# Reading an antibody interface with a histidine kinase

Target, a histidine kinase from the TACK group (possibly a single domain): MSKQLTVGDIMTSPVVTVLFSDPVIAAVNKMITHDIGAVIVMMGGQPAGIITERDILKKIIMEGRDPKKTMCQDIMTKPLVTVESDTPVARALALMKEKDIRRLPVVKMGRLVGIVTEKDIIRKII

Starting antibody Fv: VH: QVQLVQSGAEVKKPGSSVKVSCKASGGTFNTYNFSWVRQAPGQGLEYLGYISPILGTSRYNQKFKGRVTITADKSTSTAYMELSSLRSEDTAVYYCARTDFSENEDDDKLYWGQGTMVTVSS VL: DVVMTQSPLSLPVTLGQPASISCRSSQSLVDKHGVNELYWFQQRPGQSPRRLIYKASNRYSGVPDRFSGSGSGTDFTLKISRVEAEDVGVYYCMQEFTSFDTFGQGTKLEIK

Co-folded model of the target and the binder:
Amino acid sequence: MSKQLTVGDIMTSPVVTVLFSDPVIAAVNKMITHDIGAVIVMMGGQPAGIITERDILKKIIMEGRDPKKTMCQDIMTKPLVTVESDTPVARALALMKEKDIRRLPVVKMGRLVGIVTEKDIIRKII
Amino acid sequence: QVQLVQSGAEVKKPGSSVKVSCKASGGTFNTYNFSWVRQAPGQGLEYLGYISPILGTSRYNQKFKGRVTITADKSTSTAYMELSSLRSEDTAVYYCARTDFSENEDDDKLYWGQGTMVTVSS
Amino acid sequence: DVVMTQSPLSLPVTLGQPASISCRSSQSLVDKHGVNELYWFQQRPGQSPRRLIYKASNRYSGVPDRFSGSGSGTDFTLKISRVEAEDVGVYYCMQEFTSFDTFGQGTKLEIK
């Protein structure tokens, strides 16, 4: 019998991040160097937003903006939807469907501890 | 530095509610949580829950069976804890605490309010 | 529902001597990365609690070197190598492994 898996059991850590005041090119560089489709935008010591490859295409490329002169806070998706690390994966998946998102930052008492993707959850159910 | 000032002591009857405030002042820009902890006479510490104003989320200790509500008002830098359906065992000093987050956890700053005595008696 | 049990509950110590406080949890506090989610706090008489140790063995900034934490899984220890007068107070362990923190009962350290 399988036990109930939590997002903390399957999350990726440490999380790749940028600062809210960093230029968008820094987020792009991290996506490339870490081979990831999203980075978390930090304000102080807490997560504040998320930037995806799709955000880069829509908000930078399609709008003709300079990624060297645009700050991450200017294009990040906010408010950030998060889950606590002890959240069951089924509830996290339901939240992703409800909010139409594919990635969830994982927090413990408000501190960023990981990130989980819809793909990661689906792979674990199998 | 950050200073936390809580509302004054309260005497309540069983079955009523109490709402304790915690106003933060001073300090610099930072991201933070507010937490609430209580200490009954002669007892240890008991955690009630927290709120993250920047995330807009709150969590509560299930021991209280939904009797605790924690909120915050960003414009006044004030957190609130409301405890309903009071019982005599809820007699305690209620503390607010604020954790200001740094890049490294060992550099986080923890600030405490002065405590608010809540007495529940008939 | 993680129960945290401290011993002793009262610890009279001679000034300058070592002190040791035990904390046992009802379940393992080790996460999937091998990190023990166990914390130590100090509450001096008439003061709010302050943090001493995070993740079983790491001192917070400003905590004197005479404080050390050790242990893993279910059994944890806080040691004070040479007790000073300012160390009088109540010491708590706390777990952060589950969805909500729980504290031990506290250990009152006194100078004999």

Numbering runs sequentially along each chain, and antibody residues are always marked heavy or light. All structures and binding outcomes here are computed predictions, not measurements.

At the start, the heavy chain meets the target's strand at Q46, its acidic loop residues E84 and D86, and its turn from M109 to R111. The light chain reaches target K108, D86 and the stretch around D9 and M11.

## Heavy CDR2 and its neighbours

The first candidate swaps heavy Y to N at position 50 and heavy F to Y at position 101. The predicted consequence is much weaker binding than the start. Heavy Y50 normally hydrogen-bonds to target E84 and lies against M109, while heavy F101 covers target G45, Q46 and R111. The variant cannot be placed reliably, so its contacts cannot separate the two swaps.

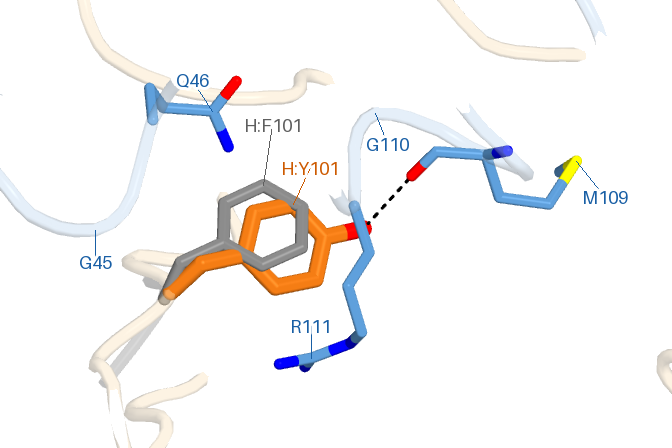
Heavy F to Y at position 101 near target Q46, M109 and R111, with the old side chain gray, the new one orange and target residues blue. Throughout, dashed lines are the polar contacts of just the one model drawn; the text counts only contacts that most of the models share.

The next candidate pairs heavy Y to F at position 50 with heavy R to Q at position 59. Under this variant, interaction is predicted to be strongly disfavoured, and the start remains the running best. No dependable structure emerges, but the swaps remove both the hydroxyl that bonds to target E84 and the charge that pairs with E84 and D86. The acidic loop probably needs at least one of them.

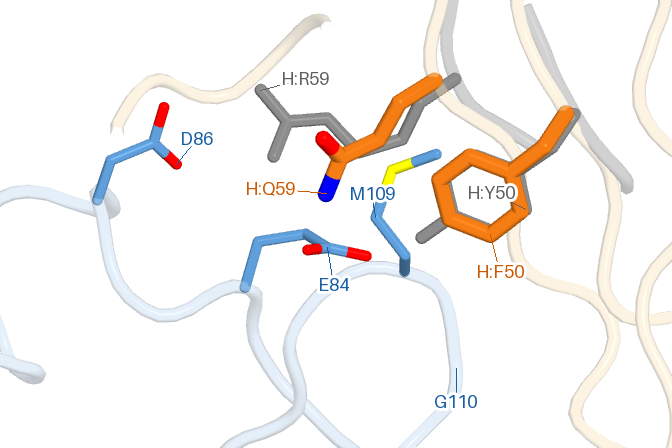
Heavy Y to F at position 50 and R to Q at position 59, overlaid on the earlier pose beside target E84, D86 and M109.

## Around target Q46 and M109

With heavy N to V at position 33 and heavy I to L at position 54, the modelled interaction gains strength over the running best. Both swaps are kept. Heavy N33 bonds to target Q46 and the M109 backbone, whereas valine simply rests on target G110. Leucine keeps isoleucine's contacts with target Q46 and A48 but not M43. Burying a polar amide has a cost that valine may avoid, though neither swap is tested alone.

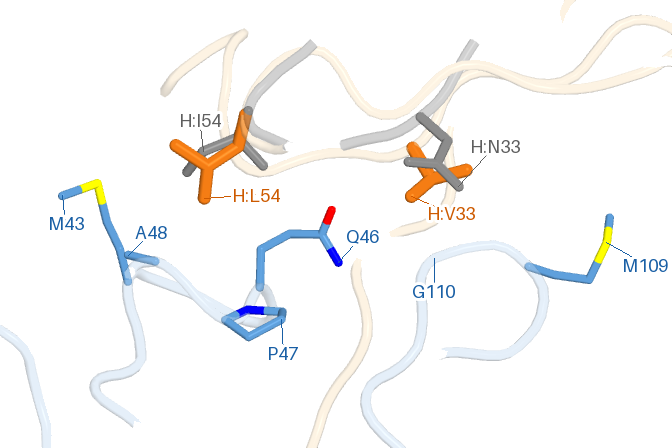
Heavy N to V at position 33 and I to L at position 54 near target Q46, A48 and G110.

Heavy F to Y at position 101 now comes alone. I'd call it a predicted winner, and it joins the running best. The ring still touches target G110 and R111, and it adds both contact with M109 and a hydrogen bond to that residue's backbone, a likely source of the gain. This casts suspicion on heavy N50 in the first candidate, although the background differs.

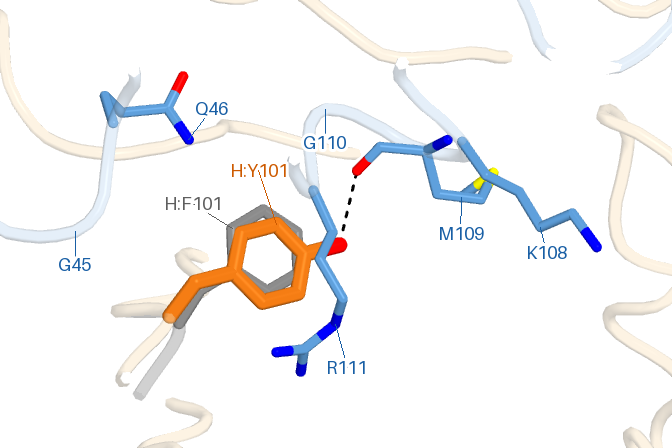
Heavy F to Y at position 101 beside target M109, G110 and R111.

Combining heavy S to H at position 52 with heavy E to Q at position 105 is expected to lower affinity sharply, so neither is kept. Histidine retains serine's hydrogen bond to target Q46 and presses against Q46 and G110, while heavy Y50 loses its contact with target G110. Glutamine only grazes target R111, where glutamate makes contact. Crowding, the lost negative charge or both could be responsible.

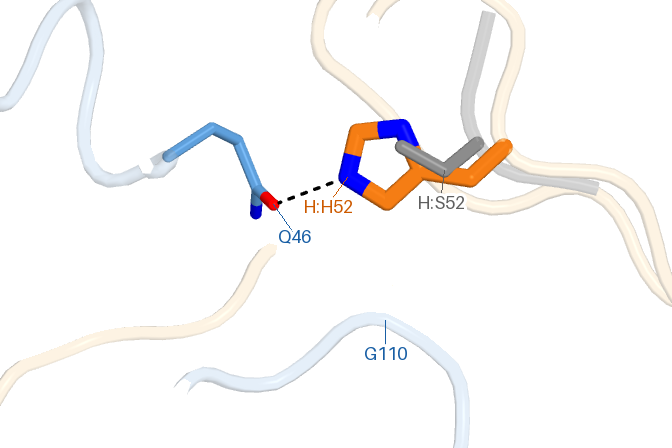
Heavy S to H at position 52 with target Q46 and G110.

## Light CDR1

Light H to F at position 33 is predicted to roughly preserve affinity, and the running best stands. Histidine touches target S13, and phenylalanine also reaches M11. Meanwhile, light F97 loses a backbone hydrogen bond to target K108, which may offset the added contact.

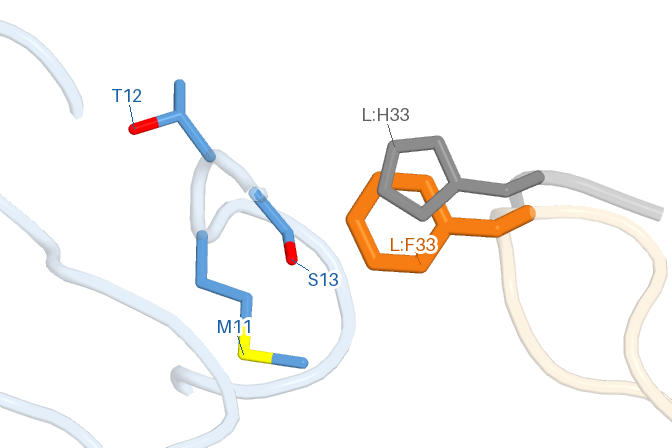
Light H to F at position 33 along target M11, T12 and S13.

## The target's acidic loop

The next candidate swaps heavy S to N at position 35 and heavy R to Y at position 59. The computed consequence is weakened binding, and both are dropped. Either residue at heavy 35 scarcely reaches target M109. Tyrosine still touches target E84 and hydrogen-bonds to D86, but probably cannot make up for arginine's salt bridges to these acids.

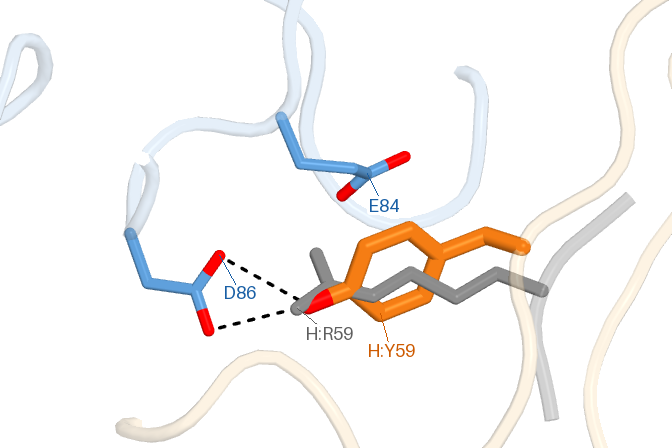
Heavy R to Y at position 59 facing target E84 and D86.

With heavy Y to K at position 50 and heavy E to A at position 103, interaction is predicted to be strongly disfavoured, leaving the running best unchanged. Lysine might seem a natural partner for target E84, yet it loses tyrosine's bond there and touches only M109. Heavy V33, Y47 and L55 also lose contacts. Heavy 103 has no stable target contact in either form, so the missing tyrosine is the likelier cause.

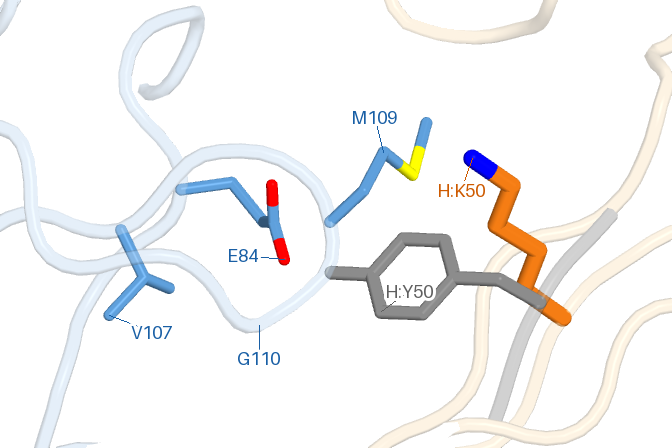
Heavy Y to K at position 50 near target E84, M109 and G110.

## The CDR3 loops

With heavy Y to R at position 101, the modelled interaction loses much strength against the running best, so tyrosine stays. Arginine keeps the hydrogen bond to the target M109 backbone, but gives up the ring's packing against M109 and G110 and brings positive charge close to target R111. Repulsion and poorer fit plausibly outweigh the surviving bond.

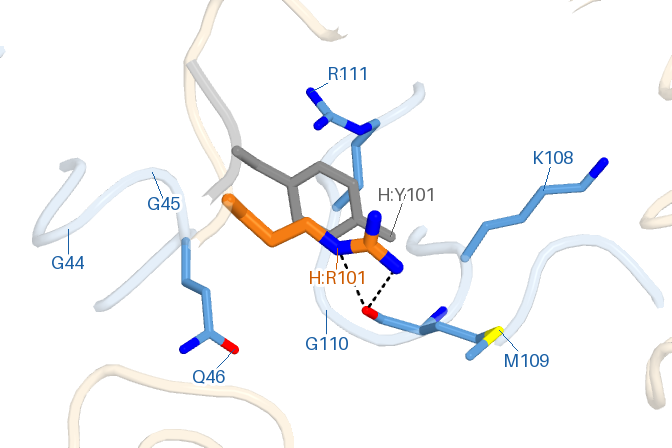
Heavy Y to R at position 101 among target G45, M109, G110 and R111.

Next come light E to S at position 96 and light F to L at position 97. I'd call the pair neutral for predicted binding, and it is not adopted. Light 96 keeps its backbone bond to target K108, which needs no particular side chain, while light 97 loses its own. Contact with target M109 passes from light 96 to light F100, perhaps compensating.

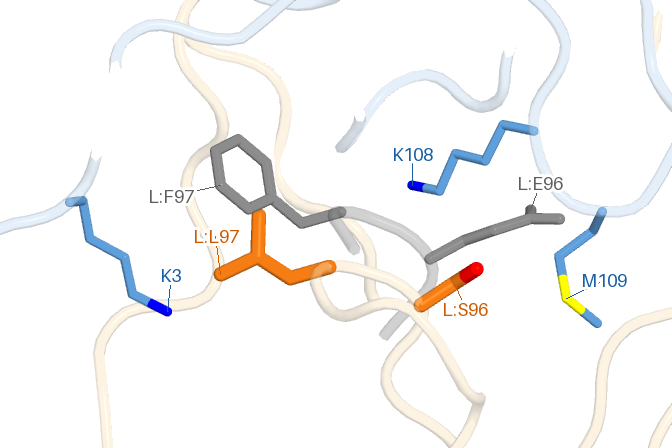
Light E to S at position 96 and F to L at position 97 near target K108 and M109.

## The target strand from Q46 to A48

Heavy L to Y at position 54 is expected to lower affinity, so leucine remains. Tyrosine still touches target A48 and gains a hydrogen bond to its backbone, but loses Q46, and heavy Y50 parts from target G110. The smaller aliphatic side chain appears to fit this strand better.

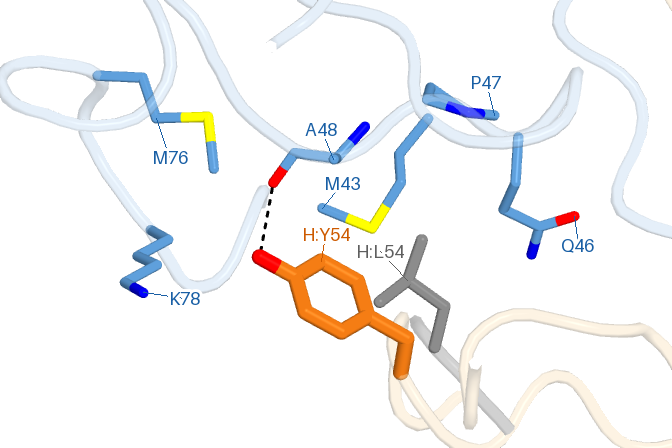
Heavy L to Y at position 54 beside target Q46, P47 and A48.

Heavy S to E at position 52 with light D to F at position 101 is predicted to reduce affinity greatly, and is discarded. In the running best, heavy S52 bonds to target Q46 and light D101 touches target M109. The variant has no trustworthy placement, so crowding by either larger side chain is only a guess.

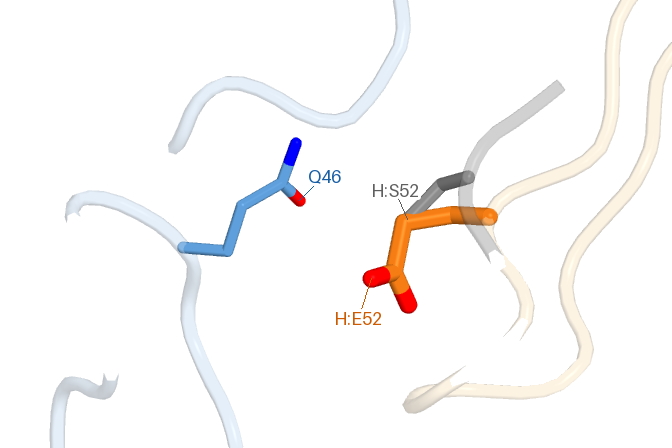
Heavy S to E at position 52 with target Q46.

## The CDR1 loops and heavy CDR3

Another candidate swaps heavy V to L at position 33 and heavy Y to F at position 101. The predicted consequence is weaker binding, and neither is kept. Leucine contacts target M109 instead of G110. Phenylalanine spreads onto target G45 and Q46 but loses the packing and backbone bond at M109. That agrees with the earlier preference for tyrosine and leaves leucine's effect unresolved.

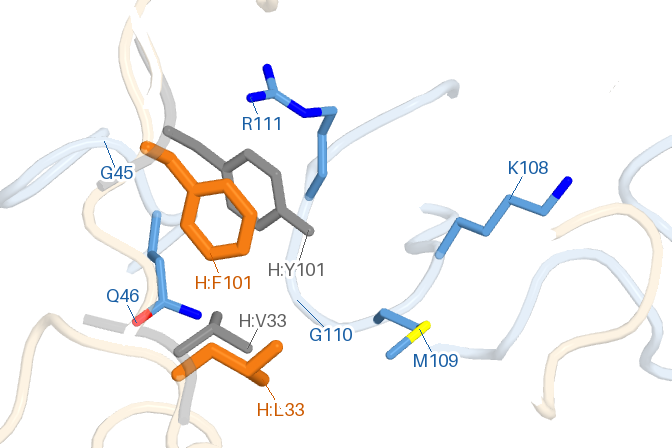
Heavy V to L at position 33 and Y to F at position 101 around target Q46, M109 and G110.

With heavy T to H at position 99 and light H to F at position 33, interaction is predicted to be favoured, giving a new running best. Heavy H99 reaches target M109, where threonine has no steady contact, and light F33 extends contact from target S13 to M11 and T12. Heavy V33 shifts from target G110 to Q46 and M109, while heavy Y50 and L55 shed some contact. Since the light swap alone is neutral, the gain probably comes from heavy H99 or the combination.

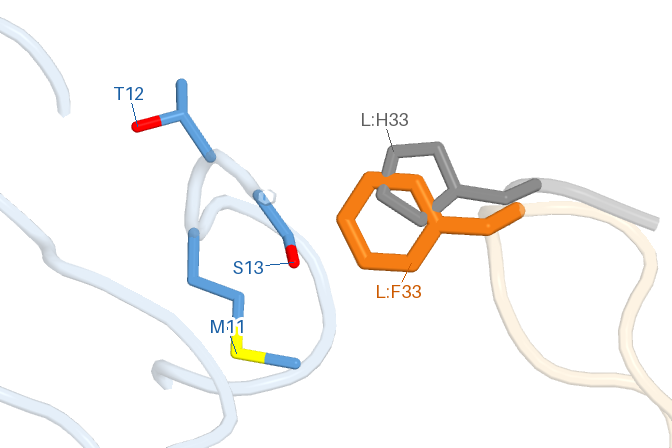
Light H to F at position 33 beside target M11, T12 and S13.

## What the target wants

The overall best carries heavy V33, L54, H99 and Y101 with light F33, and its predicted binding is far better than the start's.

Its sequence: VH: QVQLVQSGAEVKKPGSSVKVSCKASGGTFNTYVFSWVRQAPGQGLEYLGYISPLLGTSRYNQKFKGRVTITADKSTSTAYMELSSLRSEDTAVYYCARHDYSENEDDDKLYWGQGTMVTVSS VL: DVVMTQSPLSLPVTLGQPASISCRSSQSLVDKFGVNELYWFQQRPGQSPRRLIYKASNRYSGVPDRFSGSGSGTDFTLKISRVEAEDVGVYYCMQEFTSFDTFGQGTKLEIK

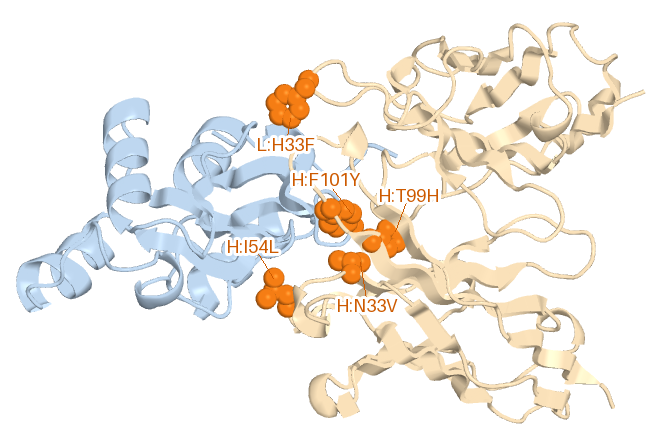
The final complex, with the target pale blue, the antibody pale orange and side chains that differ from the start as orange spheres.

The predictions favour surrounding target M109 with rings: heavy Y47, Y50, H99 and Y101, with the clearest evidence for the hydroxyl of heavy Y101. At the target's acidic loop, they favour the hydroxyl of heavy Y50 and the positive charge of heavy R59. Around target Q46, they favour modest aliphatic residues at heavy 33 and 54 and, tentatively, a small polar one at heavy 52. Light 33, 96 and 97 appear more tolerant.

They argue against positive charge beside target R111, a bulky ring at heavy 54, and giving up fitted packing or salt bridges just to add a hydrogen bond.